The target is the bacterial crossover junction endodeoxyribonuclease RuvC.

Target sequence: MQMSKSAVTILGIDPGIASTGYGVVKKVGKTVMCVEYGVITTKPVESVPRRLKKIFSGVNRLIRAYHPQVAAVEQIFFAKNVKTAFAVGQARGVILLALGSTIKTIAEYSPLQVKQTMVGYGKADKRQVQKMVRLHLSMKELPTPDDAADALAVALCWAFDTQQHL

Starting binder sequence: QDEDFRAVVFFDENGKAIRAATIMLDDDPDVEIESGGGRLMTLEEAAKLIENYKYEEVDNPDEAFIKFYENQ

In silico complex, binder last:
């Protein structure tokens, strides 16, 4: 039995309190295309509750704009700074809340998995990952900023995952 | 169609599609989204393109995306 092909819109997220990267990728069969990418920003002068509300609202805005069937979110791996890990965890919590309110398929990928998928080994640097994102999506320029490029890479992890299904 | 968004394809003078845009008719000042690809845009940003390029409104961003790729 041959499975019917369909277009899948994937929202990739690279969580962060000051800057949350997002990437919107459309997959049709084996073809992947970049729909959009960018960042949701907050300022350190703002209270943490307000910053978290901005992240939550921004993710919901992207969901309403693009109606993704799939979300792919980068896992927290290892943090050397406890305050940084805590802040990313708070941002990740509100992101997952927003995604989970409407999207049934939410996948998570470690930084190691992203590097392995994009470059072919887990010790790749960020520049190598970004070049492969540009290549796979046939982009004219390297995507910027880094957080947006990373979010596109996370979305591509789902797109290339041979075990994914809706 | 979501009332907070419009989907548009812009064309150059030769009829080649140059951009599939999703226009935010934004009424929430707390939403700070920056677009790296220039396809998700504010109404102010879209107005500049509308004044300078032929365009076609479509029902949703997926249709804009498809039309863009079909007309390059």
């Amino acid at each position: 039995m041959q499975m019917s092909k369909s277009a899948v819109t994937i929202l990739g997220i690279d969580p962060g309190i000051a800057s949350t990267g997002y990437g919107v990728v459309k997959k049709v069969g084996k073809t992947v295309m970049c729909v959009e990418y960018g960042v949701i920003t907050t300022k350190p002068v703002e209270s943490v509750p307000r910053r978290l509300k901005k992240i939550f609202s921004g993710v919901n805005r992207l969901i309403r704009a693009y109606h993704p069937q799939v979300a792919a979110v980068e896992q927290i791996f290892f943090a050397k700074n406890v305050k940084t890990a805590f802040a990313v965890g708070q941002a990740r919590g509100v992101i997952l809340l927003a995604l989970g309110s409407t999207i049934k398929t939410i996948a998570e990928y470690s930084p190691l998995q992203v590097k392995q998928t994009m470059v072919g080994y887990g010790k790749a640097d960020k520049r190598q990952v970004q070049k492969m994102v540009r290549l796979h999506l046939s982009m004219k320029e390297l995507p910027t900023p880094d957080d947006a490029a990373d979010a596109l890479a996370v979305a591509l992890c789902w797109a290339f995952d041979t075990q994914q299904h809706l | 169609q979501d009332e907070d968004f419009r989907a548009v394809v812009f064309f150059d003078e030769n009829g080649k599609a140059i951009r599939a845009a999703t226009i935010m008719l934004d009424d929430d000042p707390d939403v700070e989204i920056e677009s790296g690809g220039g396809r998700l845009m504010t109404l102010e940003e879209a107005a500049k393109l509308i004044e300078n390029y032929k365009y076609e409104e479509v029902d949703n961003p997926d249709e804009a995306f498809i039309k863009f790729y079909e007309n390059q």

All structures and binding outcomes described here were computed by a prediction model rather than measured.

## Mutant 1: G36D

The binder's G36, in a loop, made backbone hydrogen bonds with the target's Y37. The G36D mutant was predicted to bind far less tightly than its parent, the starting design, and was dropped. The model could not place it reliably. A negative charge near the target's acidic E36 may have been responsible.

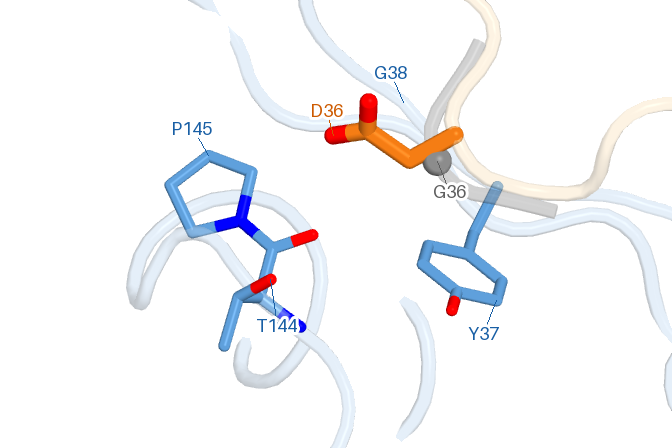
G36D near the target's Y37, G38, T144 and P145, with the old side chain gray, the new one orange and target residues blue. Dashes in these pictures mark polar contacts in a single prediction; the text goes by what most predictions agree on, which may be fewer bonds.

## Mutant 2: D26E

The binder's loop residue D26 formed a salt bridge with the target's R61. The predicted effect of D26E on binding was about neutral, and the parent stayed. Glutamate only grazed R61, while the binder's D2 gained a salt bridge with the target's R64. The original bridge was probably dispensable or compensated for.

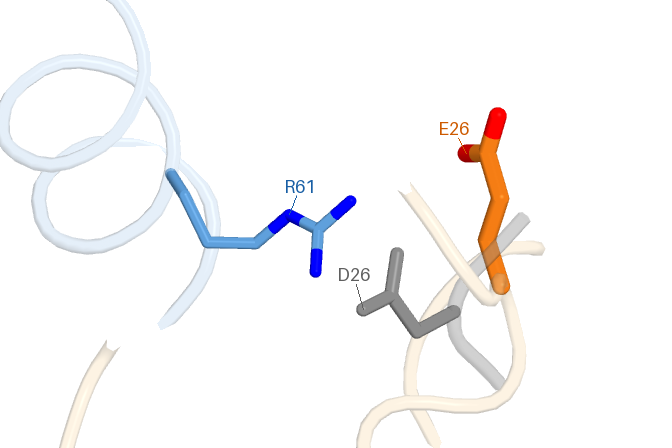
D26E beside the target's R61.

## Mutant 3: E32H and I50L

The binder's E32, on strand 3, paired through its backbone with the target's T41 and formed a salt bridge with K54, but lay near the like-charged E46. I50, in binder helix 1, had no lasting target contact. Swapping in E32H and I50L gave a stronger predicted binder, which became the parent.

H32 kept the backbone pairing and rested against K54, while L50 stayed off the interface. Relief of the repulsion from E46 may have outweighed the lost salt bridge, although neither mutation was tested alone.

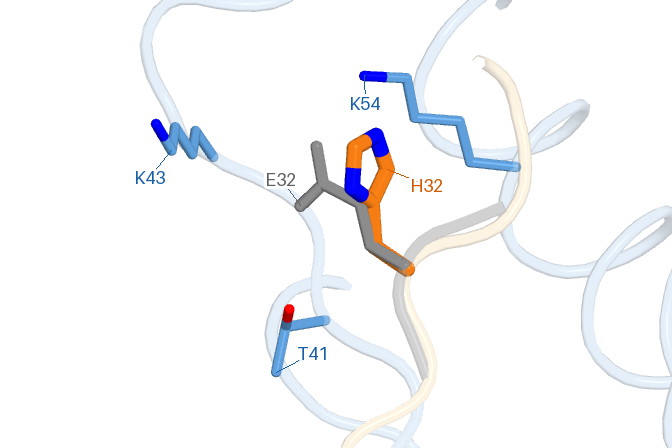
E32H with the target's T41, K43 and K54.

## Mutant 4: P29W

The binder's loop residue P29 only brushed the target's K54. For P29W, the model expected binding to fall sharply, and the mutation was discarded. Tryptophan found no stable partner, and the neighboring D30 lost its salt bridge with the target's K53. Proline restricts the backbone, so it may have held this loop in shape.

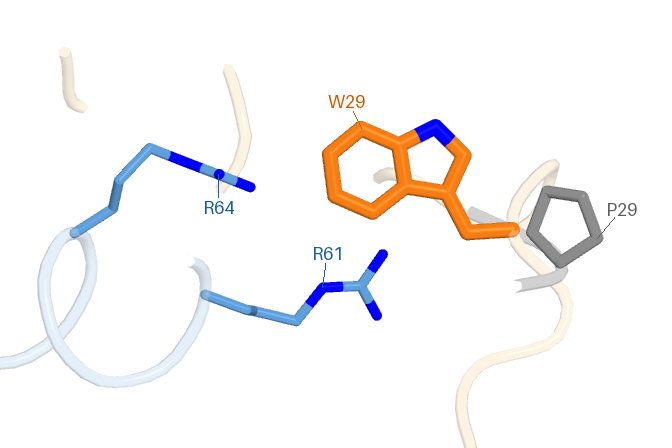
P29W with the target's R61 and R64.

## Mutant 5: M24A and G36N

The binder's M24, on strand 2, lay against the target's R61, and G36 paired with the backbone of the target's Y37. Together, M24A and G36N underperformed the parent in the prediction and were not kept.

A24 scarcely reached R61. N36 retained the pairing, contacted Y37 and G38, and hydrogen-bonded to the backbone of the target's T144, while the binder's R39 lost its salt bridge with the target's E36. Lost methionine packing could explain the decline, but the two effects could not be separated.

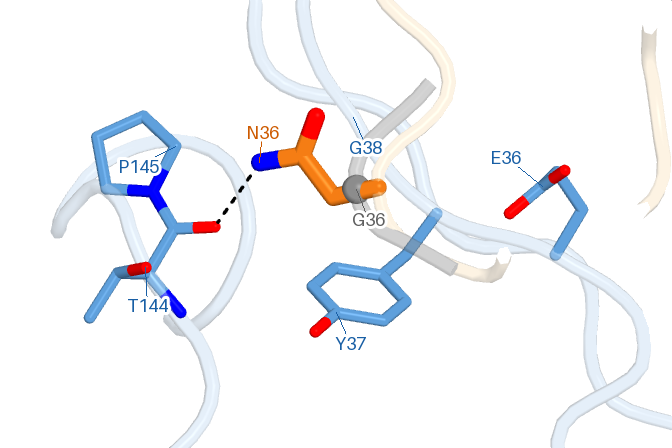
G36N with the target's E36, Y37, G38, T144 and P145.

## Mutant 6: F65S

F65, in binder helix 2, packed against the target's K26, M33 and V35. The computed verdict on F65S was much worse binding, so the parent remained. Serine made no persistent contact. A small polar side chain presumably could not cover the largely nonpolar patch that the ring had occupied.

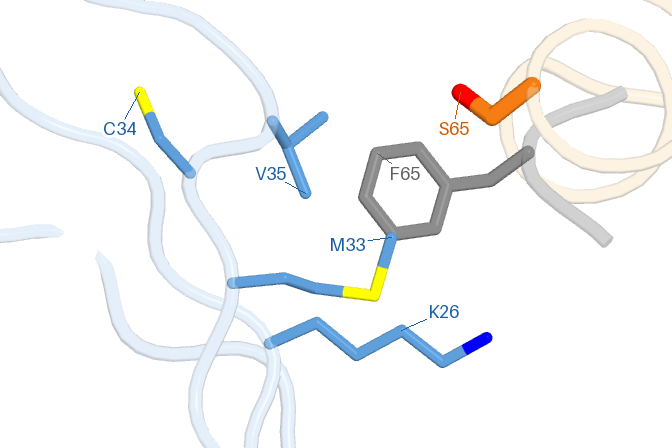
F65S with the target's K26, M33, C34 and V35.

## Mutant 7: D2R and I33A

The binder's D2, in a loop, formed a salt bridge with the target's R64. I33, on binder strand 3, nestled among the target's Y22, G58, R61 and L62. The complex carrying D2R and I33A was predicted to be far weaker than the parent's, and both were dropped.

R2 lost the bridge, and A33 only skimmed the target's V39 and I40. Either the charge reversal or the emptied pocket could have caused the loss.

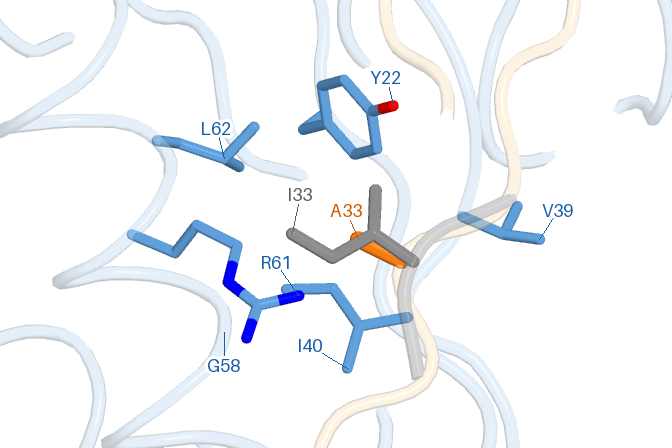
I33A among the target's Y22, V39, I40, G58, R61 and L62.

## Mutant 8: P29D and R39E

The binder's P29 lightly touched the target's K54. Its loop residue R39 hydrogen-bonded to the target's V35 backbone and held the target's E36 through a backbone hydrogen bond and a salt bridge. The modelled effect of P29D with R39E was strongly unfavorable, and neither was retained.

No reliable binding arrangement emerged. Glutamate at 39 may have repelled E36, though losing the proline could also have contributed.

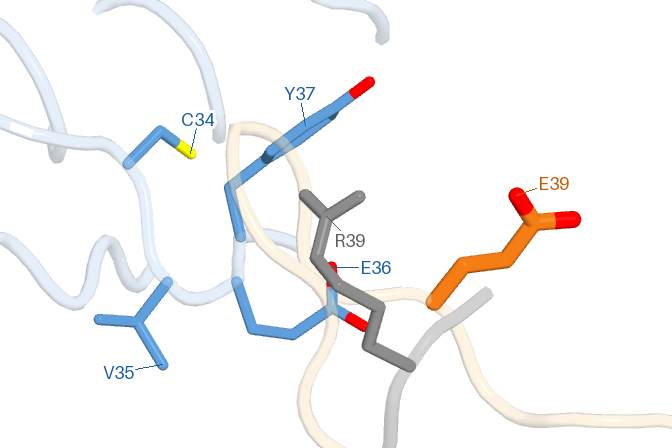
R39E, laid onto the parent's pose, with the target's C34, V35, E36 and Y37.

## Mutant 9: E34Q and E63R

The binder's E34, on strand 3, paired with the backbone of the target's V39 and packed against that residue. E63, in binder helix 2, had no regular target contact. With E34Q and E63R swapped in, the binder was predicted to be far weaker and was set aside.

The model found no convincing pose, and the old contacts did not explain why. Both mutations made the binder more positive, which may have mattered against a target rich in lysine and arginine.

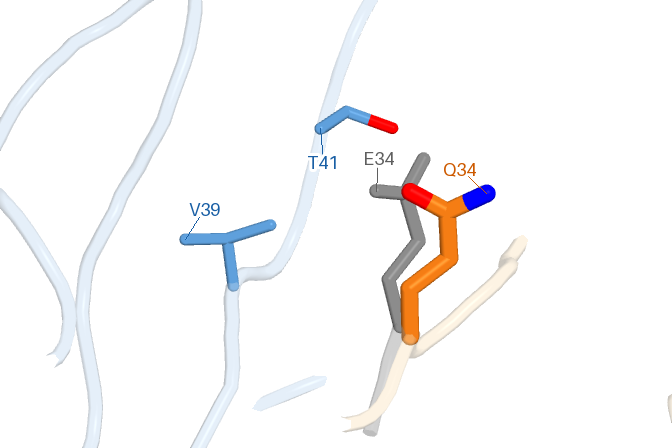
E34Q with the target's V39 and T41.

## Mutant 10: G36Y

The binder's G36 touched the target's Y37 through backbone hydrogen bonds alone. For G36Y, the model expected binding to rise, and this mutant became the parent.

Tyrosine preserved the backbone pairing and packed against the target's Y37, G38, V39 and P145. The binder's S35 gained a hydrogen bond to the target's Y22, although R39 lost its salt bridge. The ring probably covered surface that glycine had left bare, without bringing aspartate's charge.

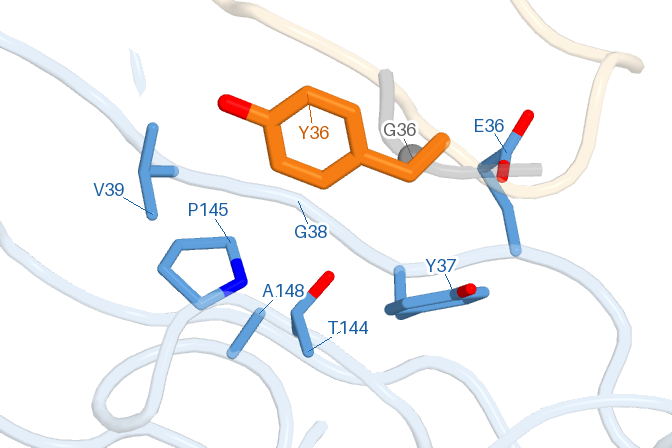
G36Y with the target's E36, Y37, G38, V39, T144, P145 and A148.

## Mutant 11: P29Y and L40Q

The binder's P29 grazed the target's K54, while L40, on binder strand 4, packed against the target's E36 and bonded to it through the backbone. P29Y with L40Q fell far short of the parent in predicted binding and was discarded.

The mutant had no dependable pose. A loosened loop, a polar group in place of leucine, or both may have been to blame.

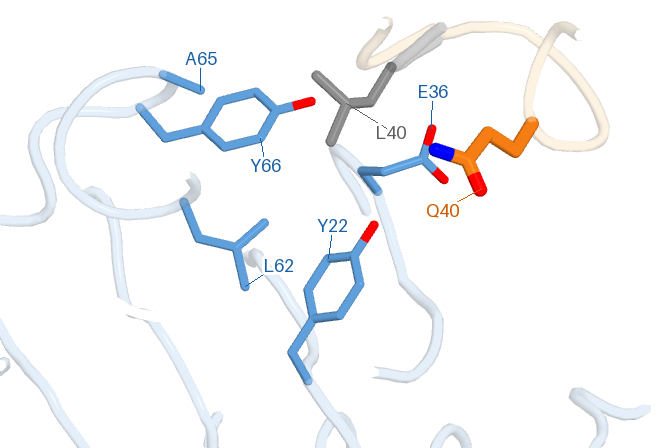
L40Q, laid onto the parent's pose, with the target's Y22, E36, L62, A65 and Y66.

## Mutant 12: R39M

The binder's R39 hydrogen-bonded to the backbone of the target's V35 and used its own backbone to bond with the target's E36. The prediction for R39M was worse binding, so arginine stayed.

Methionine kept the E36 bond and packed against the target's V35 and Y66, but could not donate a side-chain hydrogen bond. The added packing apparently did not replace that polar interaction.

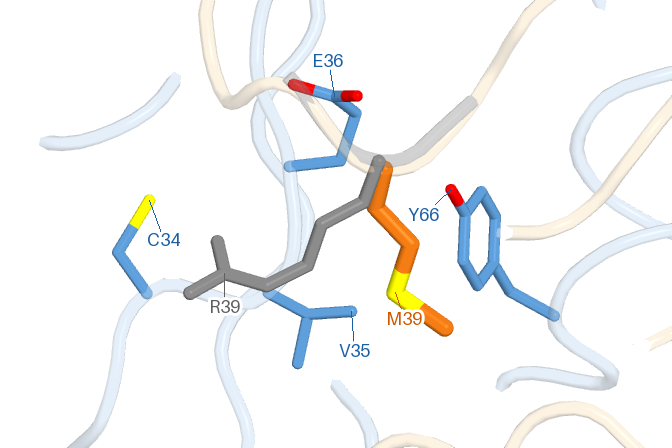
R39M with the target's C34, V35, E36 and Y66.

## Mutant 13: T22K

The binder's T22, on strand 2, made only glancing contact with the target's A65 and Y66. The T22K mutant was predicted to bind less tightly than the parent and was dropped.

Lysine packed against A65 and hydrogen-bonded to its backbone, while the binder's F65 lost contact with the target's K26. Partly burying a charge may have cost more than the new bond returned.

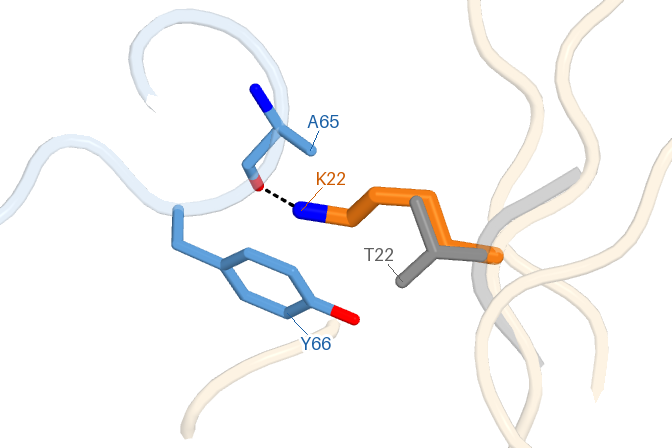
T22K with the target's A65 and Y66.

## Mutant 14: Y69K

Y69, in binder helix 2, rested on the target's M33. The computed effect of Y69K was strongly unfavorable, and the parent was kept.

Lysine made no lasting contact, and farther away the binder's D30 and H32 lost contacts with the target's K53 and K54, respectively. A charged side chain may have suited the nonpolar M33 surface poorly.

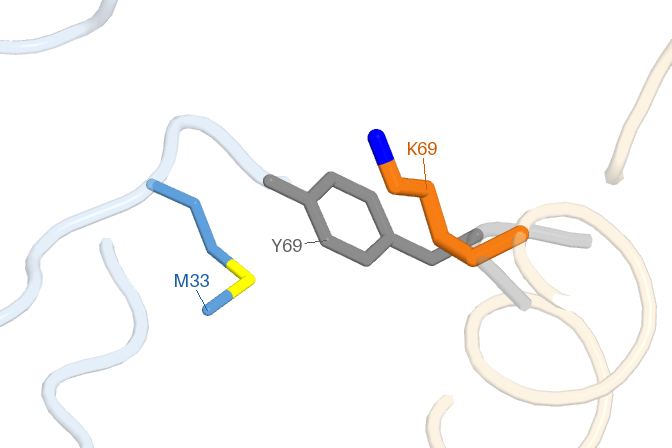
Y69K beside the target's M33.

## Mutant 15: P29R

The binder's P29 still had only a slight contact with the target's K54. Swapping in P29R produced a weaker predicted binder, which was not kept.

Arginine found no steady partner, and the binder's D30 again lost its salt bridge with the target's K53. Every mutant lacking P29 had fared worse, consistent with proline shaping the loop.

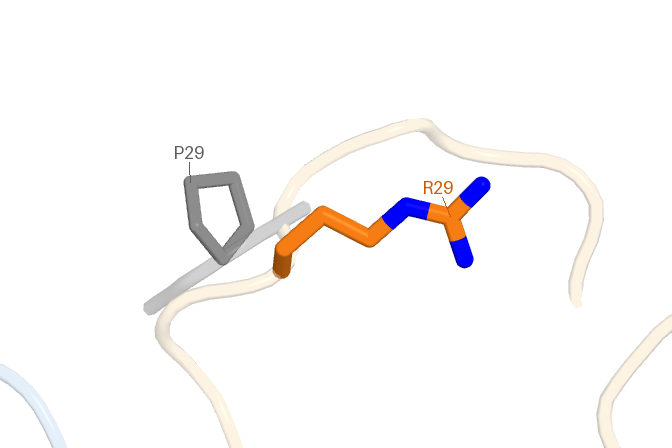
P29R, with no target residue close enough to be drawn.

## Mutant 16: D30Y

The binder's loop residue D30 formed salt bridges with the target's R50 and K53. For D30Y, the model expected binding to fall, and aspartate was retained.

Tyrosine lay against the target's K53 and K54 but could form neither bridge. This basic patch seemed to prefer an opposite charge to extra packing.

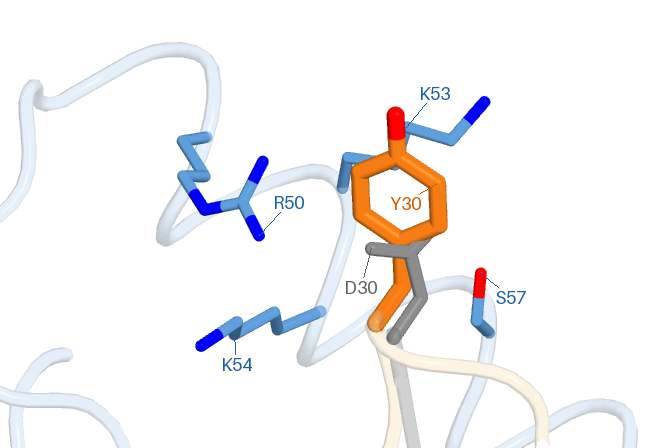
D30Y with the target's R50, K53, K54 and S57.

## Mutant 17: L40T

The binder's L40 packed against the target's E36 and bonded to it through the backbone. L40T underperformed the parent by a wide predicted margin and was dropped.

Threonine kept both contacts and added hydrogen bonds to the target's E36 and Y66, while the binder's D30 lost its hold on the target's K53. As in the glutamine-containing mutant, a polar side chain may have fitted this site less well than leucine.

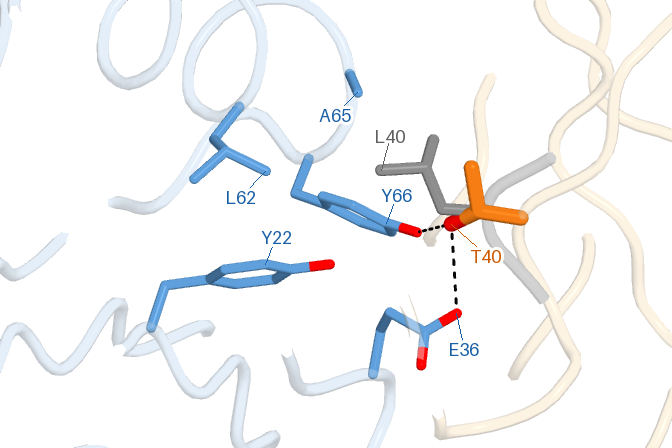
L40T with the target's Y22, E36, L62, A65 and Y66.

## Mutant 18: P61S and Y69V

In binder helix 2, P61 packed against the target's Y66, and Y69 against the target's M33. The computed verdict on P61S with Y69V was better binding, and the mutant became the parent.

S61 kept the Y66 contact and added a hydrogen bond to the backbone of the target's A65, while V69 hardly reached M33. The new bond may have helped, but neither mutation was isolated. Since the ring at 69 could be spared here, the earlier trouble with lysine more likely reflected its charge.

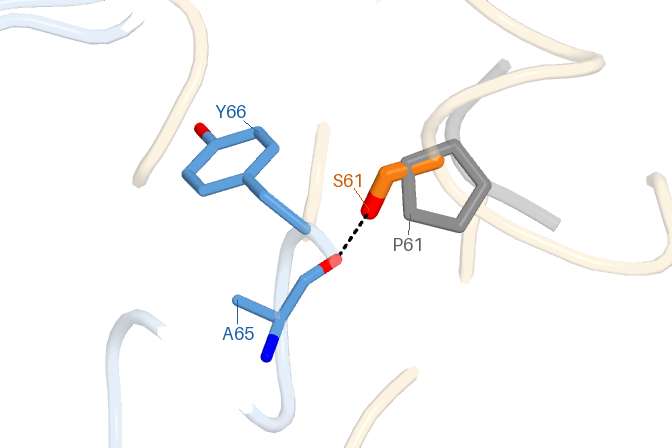
P61S with the target's A65 and Y66.

## Mutant 19: H32E and Y36G

The binder's H32 paired with the target's T41 and packed against K54. Its Y36 paired with the target's Y37 and covered Y37, G38, V39, P145 and A148. With H32E and Y36G restoring the starting residues, the complex was predicted to be far weaker, so the parent stood.

Both backbone pairings survived. E32 regained the K54 salt bridge along with its proximity to the target's E46, and G36 gave up the ring's packing. Both changes may have contributed, though only position 36 had been tested alone.

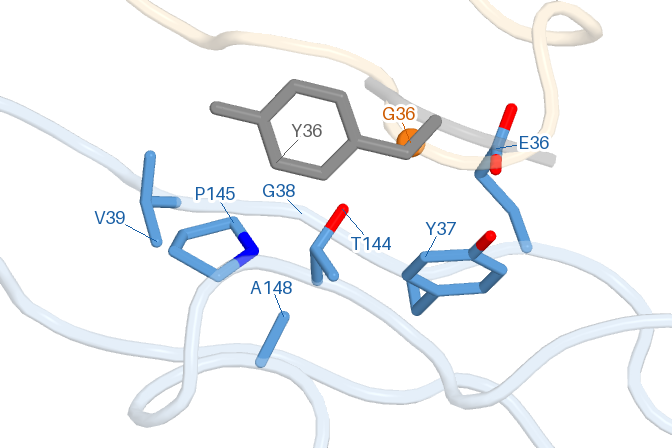
Y36G with the target's E36, Y37, G38, V39, T144, P145 and A148.

## The final design

The best design was mutant 18, which carried E32H, G36Y, I50L, P61S and Y69V. It had a confidently modelled interface and was predicted to bind far better than the start.

Final binder sequence: QDEDFRAVVFFDENGKAIRAATIMLDDDPDVHIESYGGRLMTLEEAAKLLENYKYEEVDNSDEAFIKFVENQ

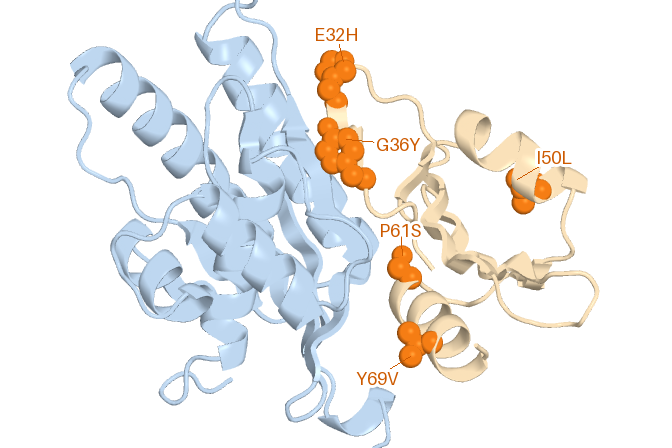
The whole final complex, with the target pale blue, the binder pale orange and the side chains that differ from the start shown as orange spheres.

## What the target wanted

The predictions favored a binder whose residues 32 to 40 followed the target's strand from V35 to T41, held by backbone hydrogen bonds. Along it, they favored an aromatic ring at binder position 36, a hydrogen-bonding arginine at 39 and a nonpolar leucine at 40. The binder's F65 supplied a large hydrophobic contact with the target's M33 and V35. Isoleucine at 33 and histidine at 32 also appeared suitable, as did serine at 61, though these were judged only through paired mutations.

Toward the target's basic helix, the predictions favored an acidic residue at binder position 30, with proline before it. They disfavored aspartate at 36, lysine at 22 or 69, and small polar replacements at 40 or 65. New hydrogen bonds or packing did not reliably improve predicted binding when they displaced chemistry that already suited the site.